The target is a DUF3368 domain-containing protein from the FCB group of bacteria, and the binder is a nanobody; residues are numbered sequentially along each chain as shown.

Target sequence: MIIIDNTVLSNFARTNHLQLLELFCRSRGLIVQAVREEFQRGINRGLFPETDLSWMNQIDITDPKEIYLSQRYRLELGNGESDSLAIAVSRNHELLTDDRKARQIGFREQIRVSGSVGVLGSLIRRSTISLLEGNRMLAEFINAGYFSPVEELDDLI

Starting nanobody sequence: QVQLQESGGGLVQAGGSLRLSCAKSGRTESIYKAGWFRQAPGKEREFVAAIDWDGGKTNYADSVKGRFTILRDKGMNTAYLQMNSLEPEDTAVYYCAASSEKHMNPWDSDFWGQGTQVTVSS

Predicted structure:
């Protein structure tokens, strides 16, 4: 299963490419309530259009281990990131996040972590989009305010 | 608690210049990123410019590159948007945003100002 935080969700939503994120997830996309609420605040601020998120199933903390992990992660992360990371670690799910601290913790906990650039790279490797299309989307993310670690995807394929 | 106060908006003729300021006040928290967004009536709020507070790395929307410059003054806890060669299409409410966390995209900022109107007349 794939847990999606607001950082990755936002990049695809702001550039009108959410359908590609849905294709990446292959019906395995999960979202926590705190992330859904963060995204809704973005809609209310006019940062995203009204957006259908029904293709993602809701998942929430159900286990004392996950409560402990989330409380520990909240010392360094926001609510949505902490809940998402706690579930991903507890249930060994893939986490989609661009949050640098969340990525570092996920790598240390040996879960699969992908950012927005990693999602684009995967879509190119699956031939869902071309390299040219992927680089255009990356430029769109950057033009919408994304601080990308790279300016192009060519070396990541 | 952090509060953002925008100033410097107003009416200007096309080709003119304005400087917007965004001063942070309230309890002291570190700012890691600051940025500007704008929203015209009936449109979505769009990214304009952002700056990484410590390193000074900047990012600009394509529509403003070469005309707008984002600056920060760490000592004053203030971000600025220098807007040159203003066009009627730049007419919008300009919002300041700031993040106290290093990871944030500019639109995920913790703090937002109330906005300042910029009107560019022909």
């Amino acid at each position: 299963m794939i847990i999606i935080d607001n950082t990755v969700l936002s990049n695809f939503a702001r550039t009108n490419h959410l359908q590609l994120l849905e294709l990446f997830c292959r019906s395995r996309g999960l979202i926590v309530q705190a992330v859904r609420e963060e995204f809704q605040r973005g809609i209310n601020r006019g940062l995203f259009p009204e957006t259908d998120l029904s293709w993602m199933n809701q998942i929430d903390i159900t286990d004392p281990k996950e409560i402990y992990l989330s409380q520990r992660y909240r010392l360094e992360l926001g609510n949505g990131e902490s809940d998402s990371l706690a579930i991903a670690v507890s249930r060994n799910h893939e986490l989609l996040t661009d949050d640098r601290k969340a990525r570092q913790i996920g790598f240390r906990e040996q879960i699969r972590v992908s950012g927005s650039v990693g999602v684009l790279g995967s879509l190119i490797r699956r031939s869902t989009i071309s390299l040219l299309e992927g680089n255009r989307m990356l430029a769109e993310f950057i033009n919408a305010g994304y601080f990308s670690p790279v300016e192009e995807l060519d070396d990541l394929i | 608690q952090v509060q953002l106060q925008e100033s410097g908006g107003g009416l200007v003729q096309a080709g003119g210049s304005l400087r917007l300021s965004c001063a942070k006040s309230g309890r002291t928290e570190s700012i890691y990123k600051a940025g500007w967004f704008r929203q015209a009536p009936g449109k979505e709020r769009e990214f304009v410019a952002a700056i990484d507070w410590d390193g000074g790395k900047t990012n600009y929307a394509d529509s403003v590159k070469g005309r707008f410059t984002i600056l920060r003054d760490k000592g004053m806890n203030t971000a600025y948007l220098q807007m040159n060669s203003l066009e009627p299409e730049d007419t919008a409410v300009y919002y300041c945003a700031a993040s106290s966390e290093k990871h944030m995209n500019p639109w995920d900022s913790d703090f937002w100002g109330q906005g300042t109107q910029v009107t560019v007349s022909s």

The structures and the verdicts in this account are all computed: designs are compared by predicted interface quality, and no affinity has been measured.

The first design combines M to R at position 104 with W to Q at position 107, both in the binder's CDR3. In the template, M104 has no lasting contact with the target, whereas W107 lies across a broad patch made of the target's S10, N11, R14, L47, F48, A144, G145 and Y146. If we introduce these two substitutions, what we will see, according to the prediction, is tighter binding. R104 now forms salt bridges with the target's E38 and E81, while Q107 hydrogen-bonds to N11 and rests against R14. Nearby, the binder's H103 reaches R100, N105 reaches Y146 and D108 hydrogen-bonds to S10. A positive side chain plausibly suits this acidic pocket, although the two changes cannot be credited separately. Both are carried forward.

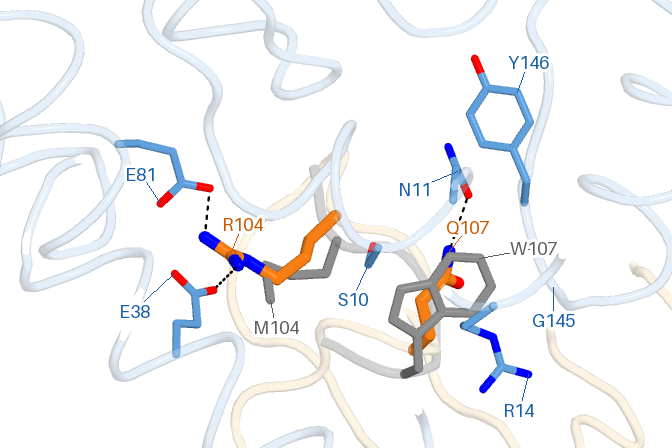
Close-up of W107Q and M104R, with the old side chains in gray, the new ones in orange and the target's residues, among them N11, R14, E38 and E81, in blue. Each close-up shows one of several predicted models, with close polar atoms joined by dashes; some don't hold up in repeat predictions, and the text doesn't count them.

The next design pairs H to E at position 103 with Q to T at position 107. In the template, H103 lies against the target's R100, and Q107 hydrogen-bonds to N11 while resting against R14. Under this pair, predicted affinity for the target holds steady. E103 touches both D99 and R100, and T107 hydrogen-bonds to R14 and also meets F48. A negative side chain between a negative and a positive neighbor may gain about as much as it loses. The template stays as it was.

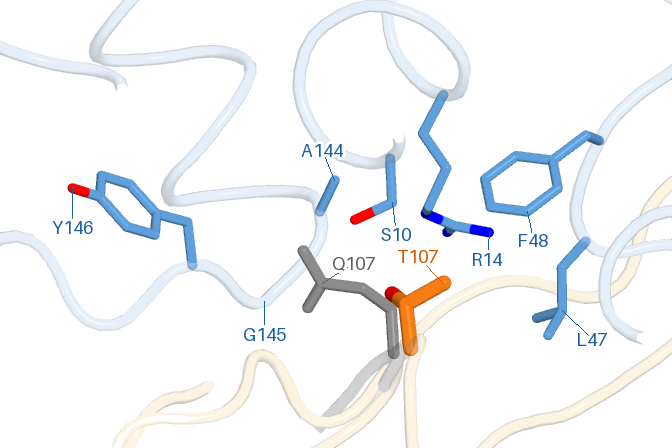
Close-up of Q107T, with the target's R14, L47, F48 and Y146 among the residues drawn.

The substitution P to L at position 106 follows, again in CDR3, where the template's P106 sits against the target's F147. Binding affinity following this substitution turns out far lower in the prediction. The model no longer places L106 with any confidence, so there are no new contacts to interpret. Leucine is also nonpolar, which suggests that what is missed is proline's rigidity rather than its greasiness. The template keeps P106.

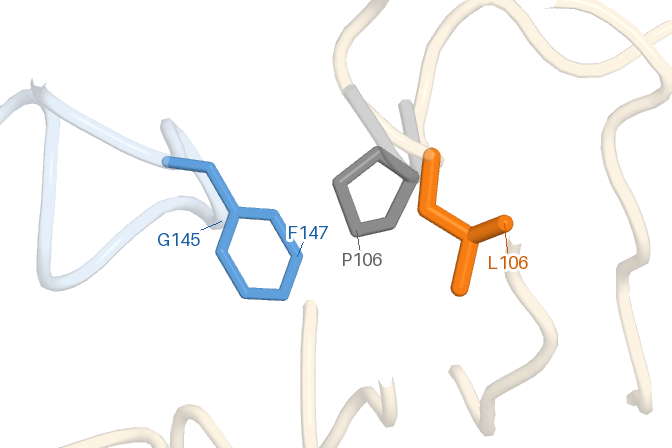
Close-up of P106L, with the target's G145 and F147 drawn.

At position 105, N is replaced by A. The template's N105 rests against the target's Y146, and its side chain hydrogen-bonds to the backbone of F147. If we introduce N to A here, what we will see is looser predicted binding. A105 keeps no lasting contact with the target. The likely reason is simple: alanine's small, nonpolar side chain cannot hydrogen-bond. N105 remains in the template.

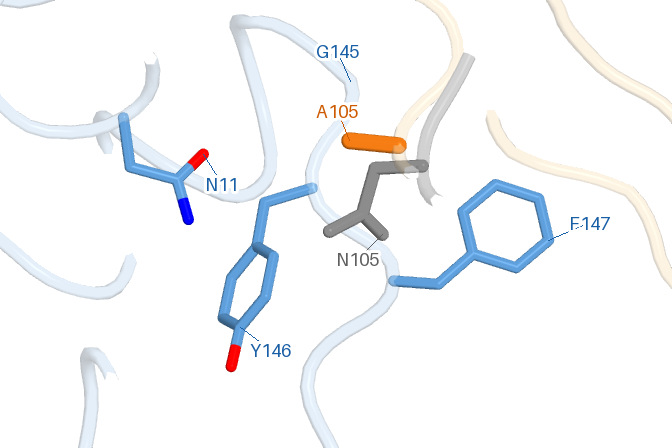
Close-up of N105A, with the target's N11, G145, Y146 and F147 drawn.

Another design joins H to S at position 103 with R to G at position 104. H103 lies against the target's R100, and R104 holds the salt bridges with E38 and E81. Under these substitutions, modelled affinity for the target holds steady. S103 touches D99 and R100 and hydrogen-bonds to the backbone of R100, while G104 only grazes D99. The serine's new contacts may offset the lost salt bridges, but the pair does not show how the balance divides. Neither change is kept.

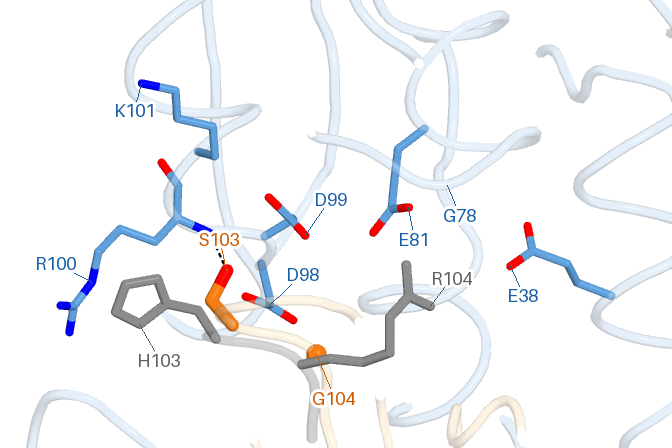
Close-up of H103S and R104G, with the target's E38, E81, D99 and R100 among the residues drawn.

Next come E to M at position 101 and P to S at position 106. In the template, E101 hydrogen-bonds to the backbone of the target's G78, although it also sits near the like charges of E81 and D99; P106 rests against F147. Binding affinity following this pair turns out far lower in the prediction. Neither new residue is placed reliably. Serine, like leucine before it, lacks proline's rigid ring, which may contribute, but the loss of E101 could matter too. The template is unchanged.

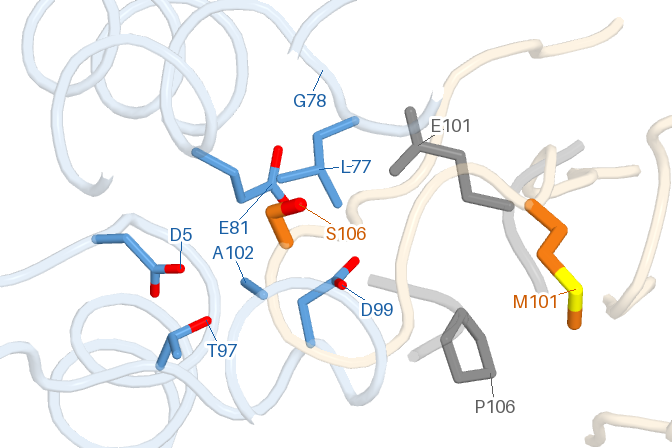
Close-up of P106S and E101M, the variant laid onto the earlier design's pose, with the target's G78, E81 and D99 among the residues drawn.

The following design takes N to M at position 59, in CDR2, together with R to N at position 104. N59 hydrogen-bonds to the backbones of the target's I142 and Y146 and lies against F147; R104 bridges E38 and E81. If we introduce both substitutions, what we will see is far looser predicted binding. The model offers no reliable placement for either residue. Methionine cannot replace the hydrogen bonds of N59, and asparagine lacks arginine's charge, so either loss may be responsible. N59 and R104 both stay.

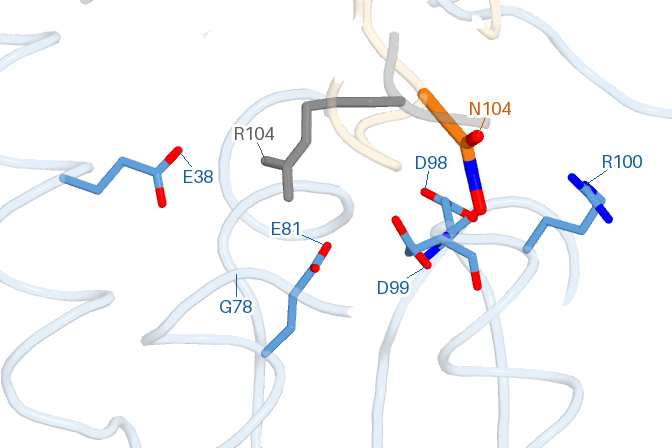
Close-up of R104N, with the target's E38, E81, D99 and R100 among the residues drawn.

At position 108, D is replaced by P. The template's D108 hydrogen-bonds to the target's N6 and S10. Under D to P, predicted affinity for the target goes up. The binder shifts in its pose, and P108 now lies against E38, R41, G42, L47 and F48, with its backbone hydrogen-bonded to R45. Elsewhere, K57 gains a salt bridge with E151 and E101 gains contacts with D99 and the backbone of R100, while the binder's R45 gives up its contacts with the target's R45 and H103 leaves R100. A nonpolar side chain probably suits the greasy L47 and F48 better than a charged one. P108 enters the template.

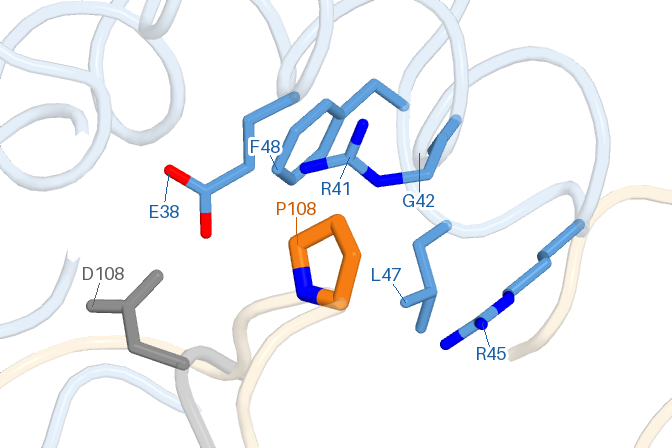
Close-up of D108P, the old binder laid onto the new pose, with the target's E38, R41, G42, R45, L47 and F48 drawn.

With the template in this new pose, E to I is introduced at position 101. E101 lies against the target's D99, despite the like charge, and hydrogen-bonds to the backbone of R100. Binding affinity following this substitution turns out lower in the prediction. I101 still touches D99 but has no hydrogen bond, and the backbone of P106 loses its own bond to R14. Isoleucine's inability to hydrogen-bond is the likely cost, apparently outweighing any relief from charge repulsion. E101 is retained.

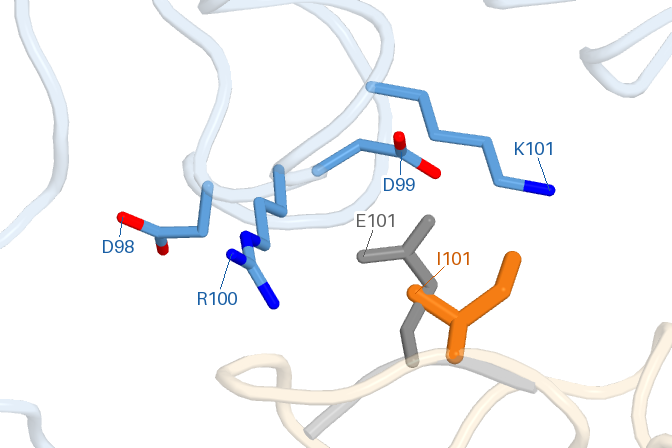
Close-up of E101I, with the target's D98, D99, R100 and K101 drawn.

H to G at position 103 is the next substitution. In the shifted pose, H103 hydrogen-bonds to the backbone of the target's F147 and rests against P149. If we introduce the glycine, what we will see is looser predicted binding. G103 merely skims D98, Y146 and F147. With no side chain, glycine cannot supply what the histidine did, which probably accounts for the loss. H103 stays.

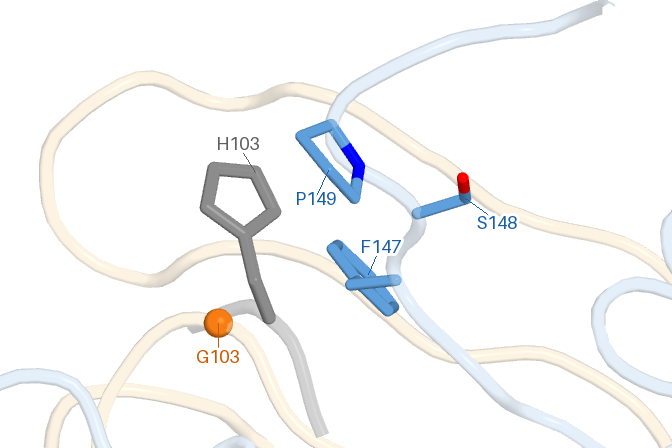
Close-up of H103G, with the target's F147, S148 and P149 drawn.

A further design combines R to K at position 104 with Q to Y at position 107. In the template, R104 lies against the target's T7 and forms salt bridges with E81 and D99, while Q107 touches N6 and T7 and hydrogen-bonds to S10. Under these substitutions, modelled affinity for the target goes down sharply. The pose shifts again: K104 ends up against R100, and Y107 keeps its bond to S10 but moves onto Y146. The binder's R45 and N59 gain backbone hydrogen bonds, yet E44 loses P49 and K57 loses F147. Repulsion between K104 and the target's R100 may contribute, though the tyrosine's share is unknown. The template is untouched.

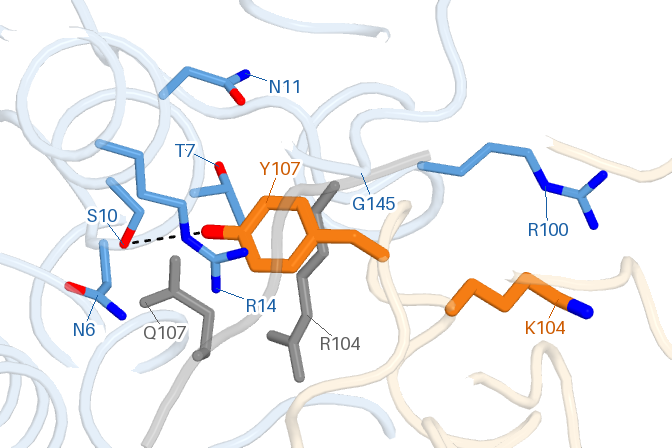
Close-up of Q107Y and R104K, the old binder laid onto the new pose, with the target's N6, T7, S10 and R100 among the residues drawn.

Position 104 is then changed alone, from R to A, removing the contact with the target's T7 and the salt bridges with E81 and D99. Binding affinity following this substitution turns out unchanged in the prediction. A104 rests against Y146 and shares a backbone-to-backbone hydrogen bond with F147. R45, N59 and E101 of the binder gain hydrogen bonds to the target's backbone, while K57 loses its salt bridge and E101 its contacts with D99 and R100. These gains may compensate for the missing charge. The template keeps R104.

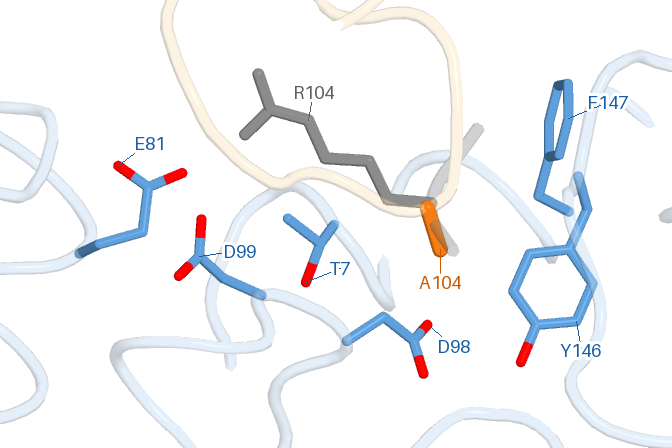
Close-up of R104A, with the target's T7, E81, D99 and F147 among the residues drawn.

At position 109, S is replaced by G. The template's S109 hydrogen-bonds to the target's E38. If we introduce S to G, what we will see is looser predicted binding. G109 has only a glancing contact with E38, and the binder's R45 no longer touches L47. Losing the small polar side chain that serves the acidic E38 is the probable cause. S109 stays in place.

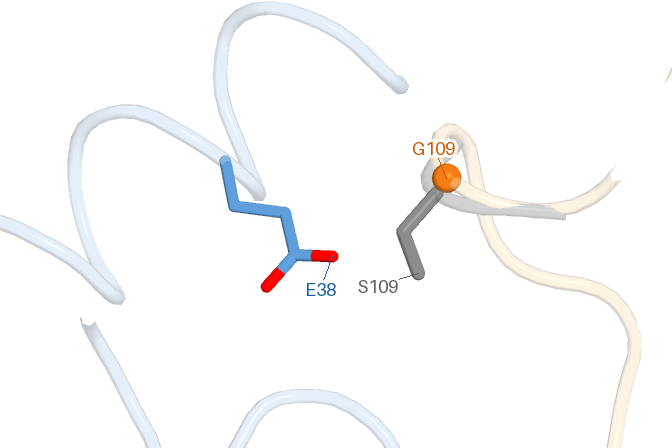
Close-up of S109G, with the target's E38 drawn.

The next substitution, Y to W at position 32, lies in CDR1, where Y32 just brushes the target's R100. Under this substitution, predicted affinity for the target holds steady. W32 makes no lasting contact of its own. The binder's R45 loses L47, and K57 loses both F147 and E151, so the contacts alone do not explain why the prediction is so even. Y32 is kept.

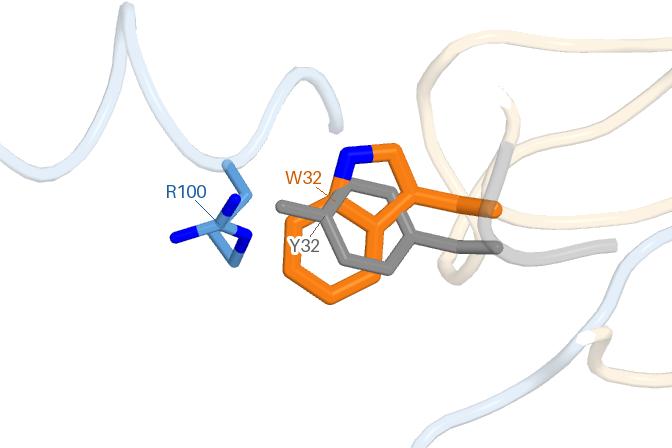
Close-up of Y32W, with the target's R100 drawn.

S to F at position 99 comes next, at the start of CDR3, where S99 has no lasting contact with the target. Binding affinity following this substitution turns out higher in the prediction. F99 settles against the target's F147, while K57 and N59 of the binder lose their contacts with that residue, and N59 also releases the backbone of I142. An aromatic, nonpolar side chain is a natural partner for F147, and this probably outweighs the losses. F99 joins the template.

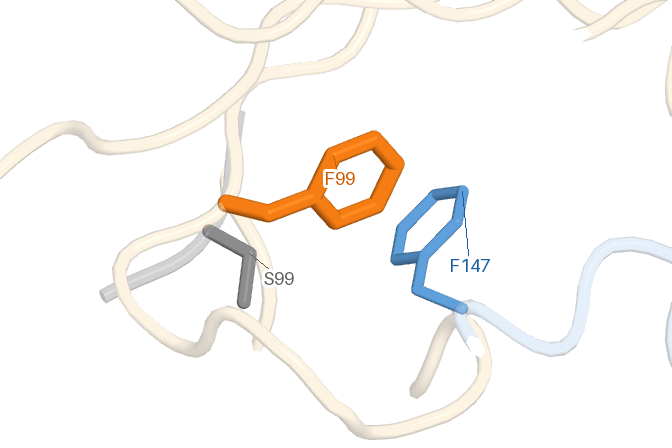
Close-up of S99F, with the target's F147 drawn.

Two CDR3 substitutions follow together: K to G at position 102 and N to Q at position 105. K102 has only a fleeting contact with the target's F147, while N105 hydrogen-bonds to S10, N11 and the backbone of T7 and lies against N11 and Y146. If we introduce this pair, what we will see is tighter predicted binding. G102 forms a backbone-to-backbone hydrogen bond with R100, and Q105 keeps its bond to N11 and its contact with Y146. N59 regains I142 and F147, and F37 reaches L47, though K57 loses E151 and F99 loses its firm hold on F147. Glycine's flexibility may help the backbone meet R100, but the pair leaves the credit shared. Both changes are carried forward.

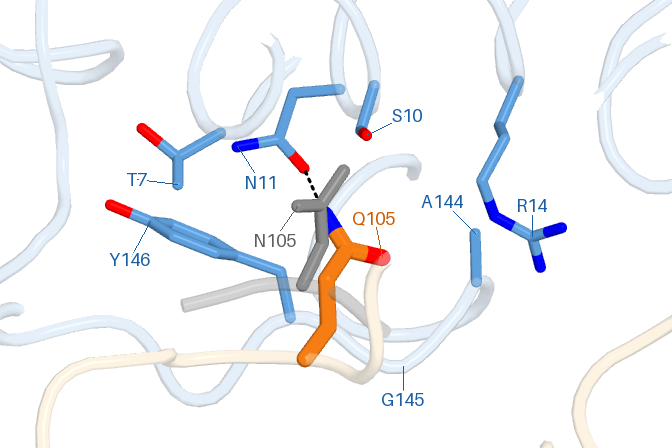
Close-up of N105Q, with the target's T7, S10, N11 and Y146 among the residues drawn.

From this template, F to I at position 99 is combined with S to R at position 109. F99 now touches the target's F147 only lightly, and S109 hydrogen-bonds to E38 through both its side chain and its backbone. Under these substitutions, modelled affinity for the target goes down sharply. I99 has no lasting contact, yet R109 gains salt bridges with E38, E81 and D99, and Q105 gains a bond to S10; H103 loses its contact with D99. The listed contacts do not explain so large a drop. The template retains F99 and S109.

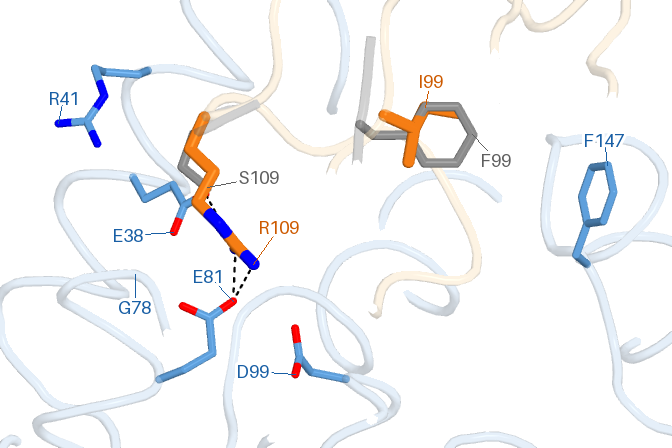
Close-up of S109R and F99I, with the target's E38, E81, D99 and F147 among the residues drawn.

Another design pairs A to L at position 50, in CDR2, with G to A at position 102. A50 rests against the target's F147, and G102 holds the backbone-to-backbone bond with R100. Binding affinity following this pair turns out far lower in the prediction. L50 touches both G145 and F147, but A102 only skims D98 and R100. N59 loses F147, H103 loses its bond to E81, and R104 loses its side-chain bond to the backbone of F147. Added bulk at one or both positions may disturb a close fit, though the pair cannot say which. Neither substitution is adopted.

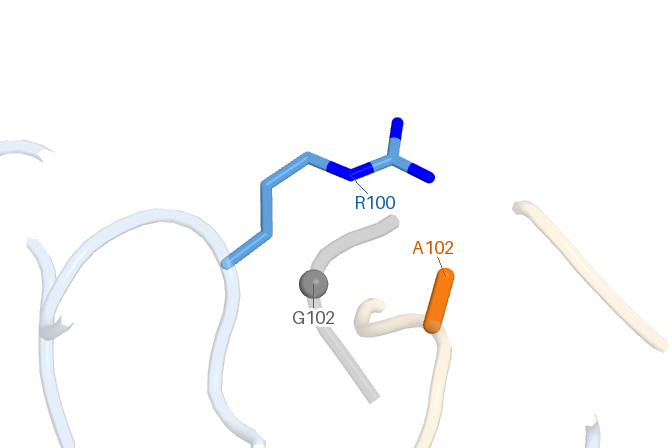
Close-up of G102A, the old binder laid onto the new pose, with the target's R100 drawn.

The best design overall is therefore the template carrying F99, G102, R104, Q105, Q107 and P108, which is predicted to bind far better than the starting nanobody.

Best nanobody sequence: QVQLQESGGGLVQAGGSLRLSCAKSGRTESIYKAGWFRQAPGKEREFVAAIDWDGGKTNYADSVKGRFTILRDKGMNTAYLQMNSLEPEDTAVYYCAAFSEGHRQPQPSDFWGQGTQVTVSS

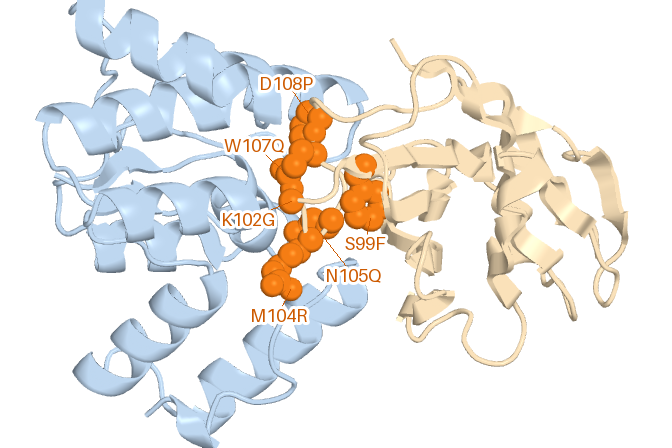
The whole final complex, with the target in pale blue, the binder in pale orange and the side chains that differ from the start as orange spheres.

What this target wants, as far as the predictions go, is a CDR3 that matches each neighboring patch. Against the target's L47 and F48, they favor a nonpolar residue at position 108, where proline alone brings an improvement. Against F147, they favor an aromatic residue at position 99, rigid proline at 106, and, less certainly, small alanine at 50. Position 105 favors a side-chain amide: alanine is worse, while glutamine appears in an improved pair. N59 probably matters for its hydrogen bonds to the target's backbone, though it is only changed alongside R104.

Near the acidic E38, E81 and D99, charge alone is a poor guide. R104 arrives with an improvement, yet alanine serves equally well there, and an added arginine at 109 accompanies a steep loss. Serine is the safer choice at 109, since glycine is worse. E101 is worth keeping for its hydrogen bonds to the target's backbone, despite its acidic neighbors. H103 is favored over glycine, although serine and glutamate were tolerated in paired changes in the earlier pose. Glycine at 102 and glutamine at 107 belong to improved pairs, so their individual value remains open, while position 32 seems indifferent to an exchange of tyrosine for tryptophan. The predictions advise most clearly against replacing P106 and against stripping polar side chains from 101, 105 and 109; they also urge caution about adding bulk at 50 or 102.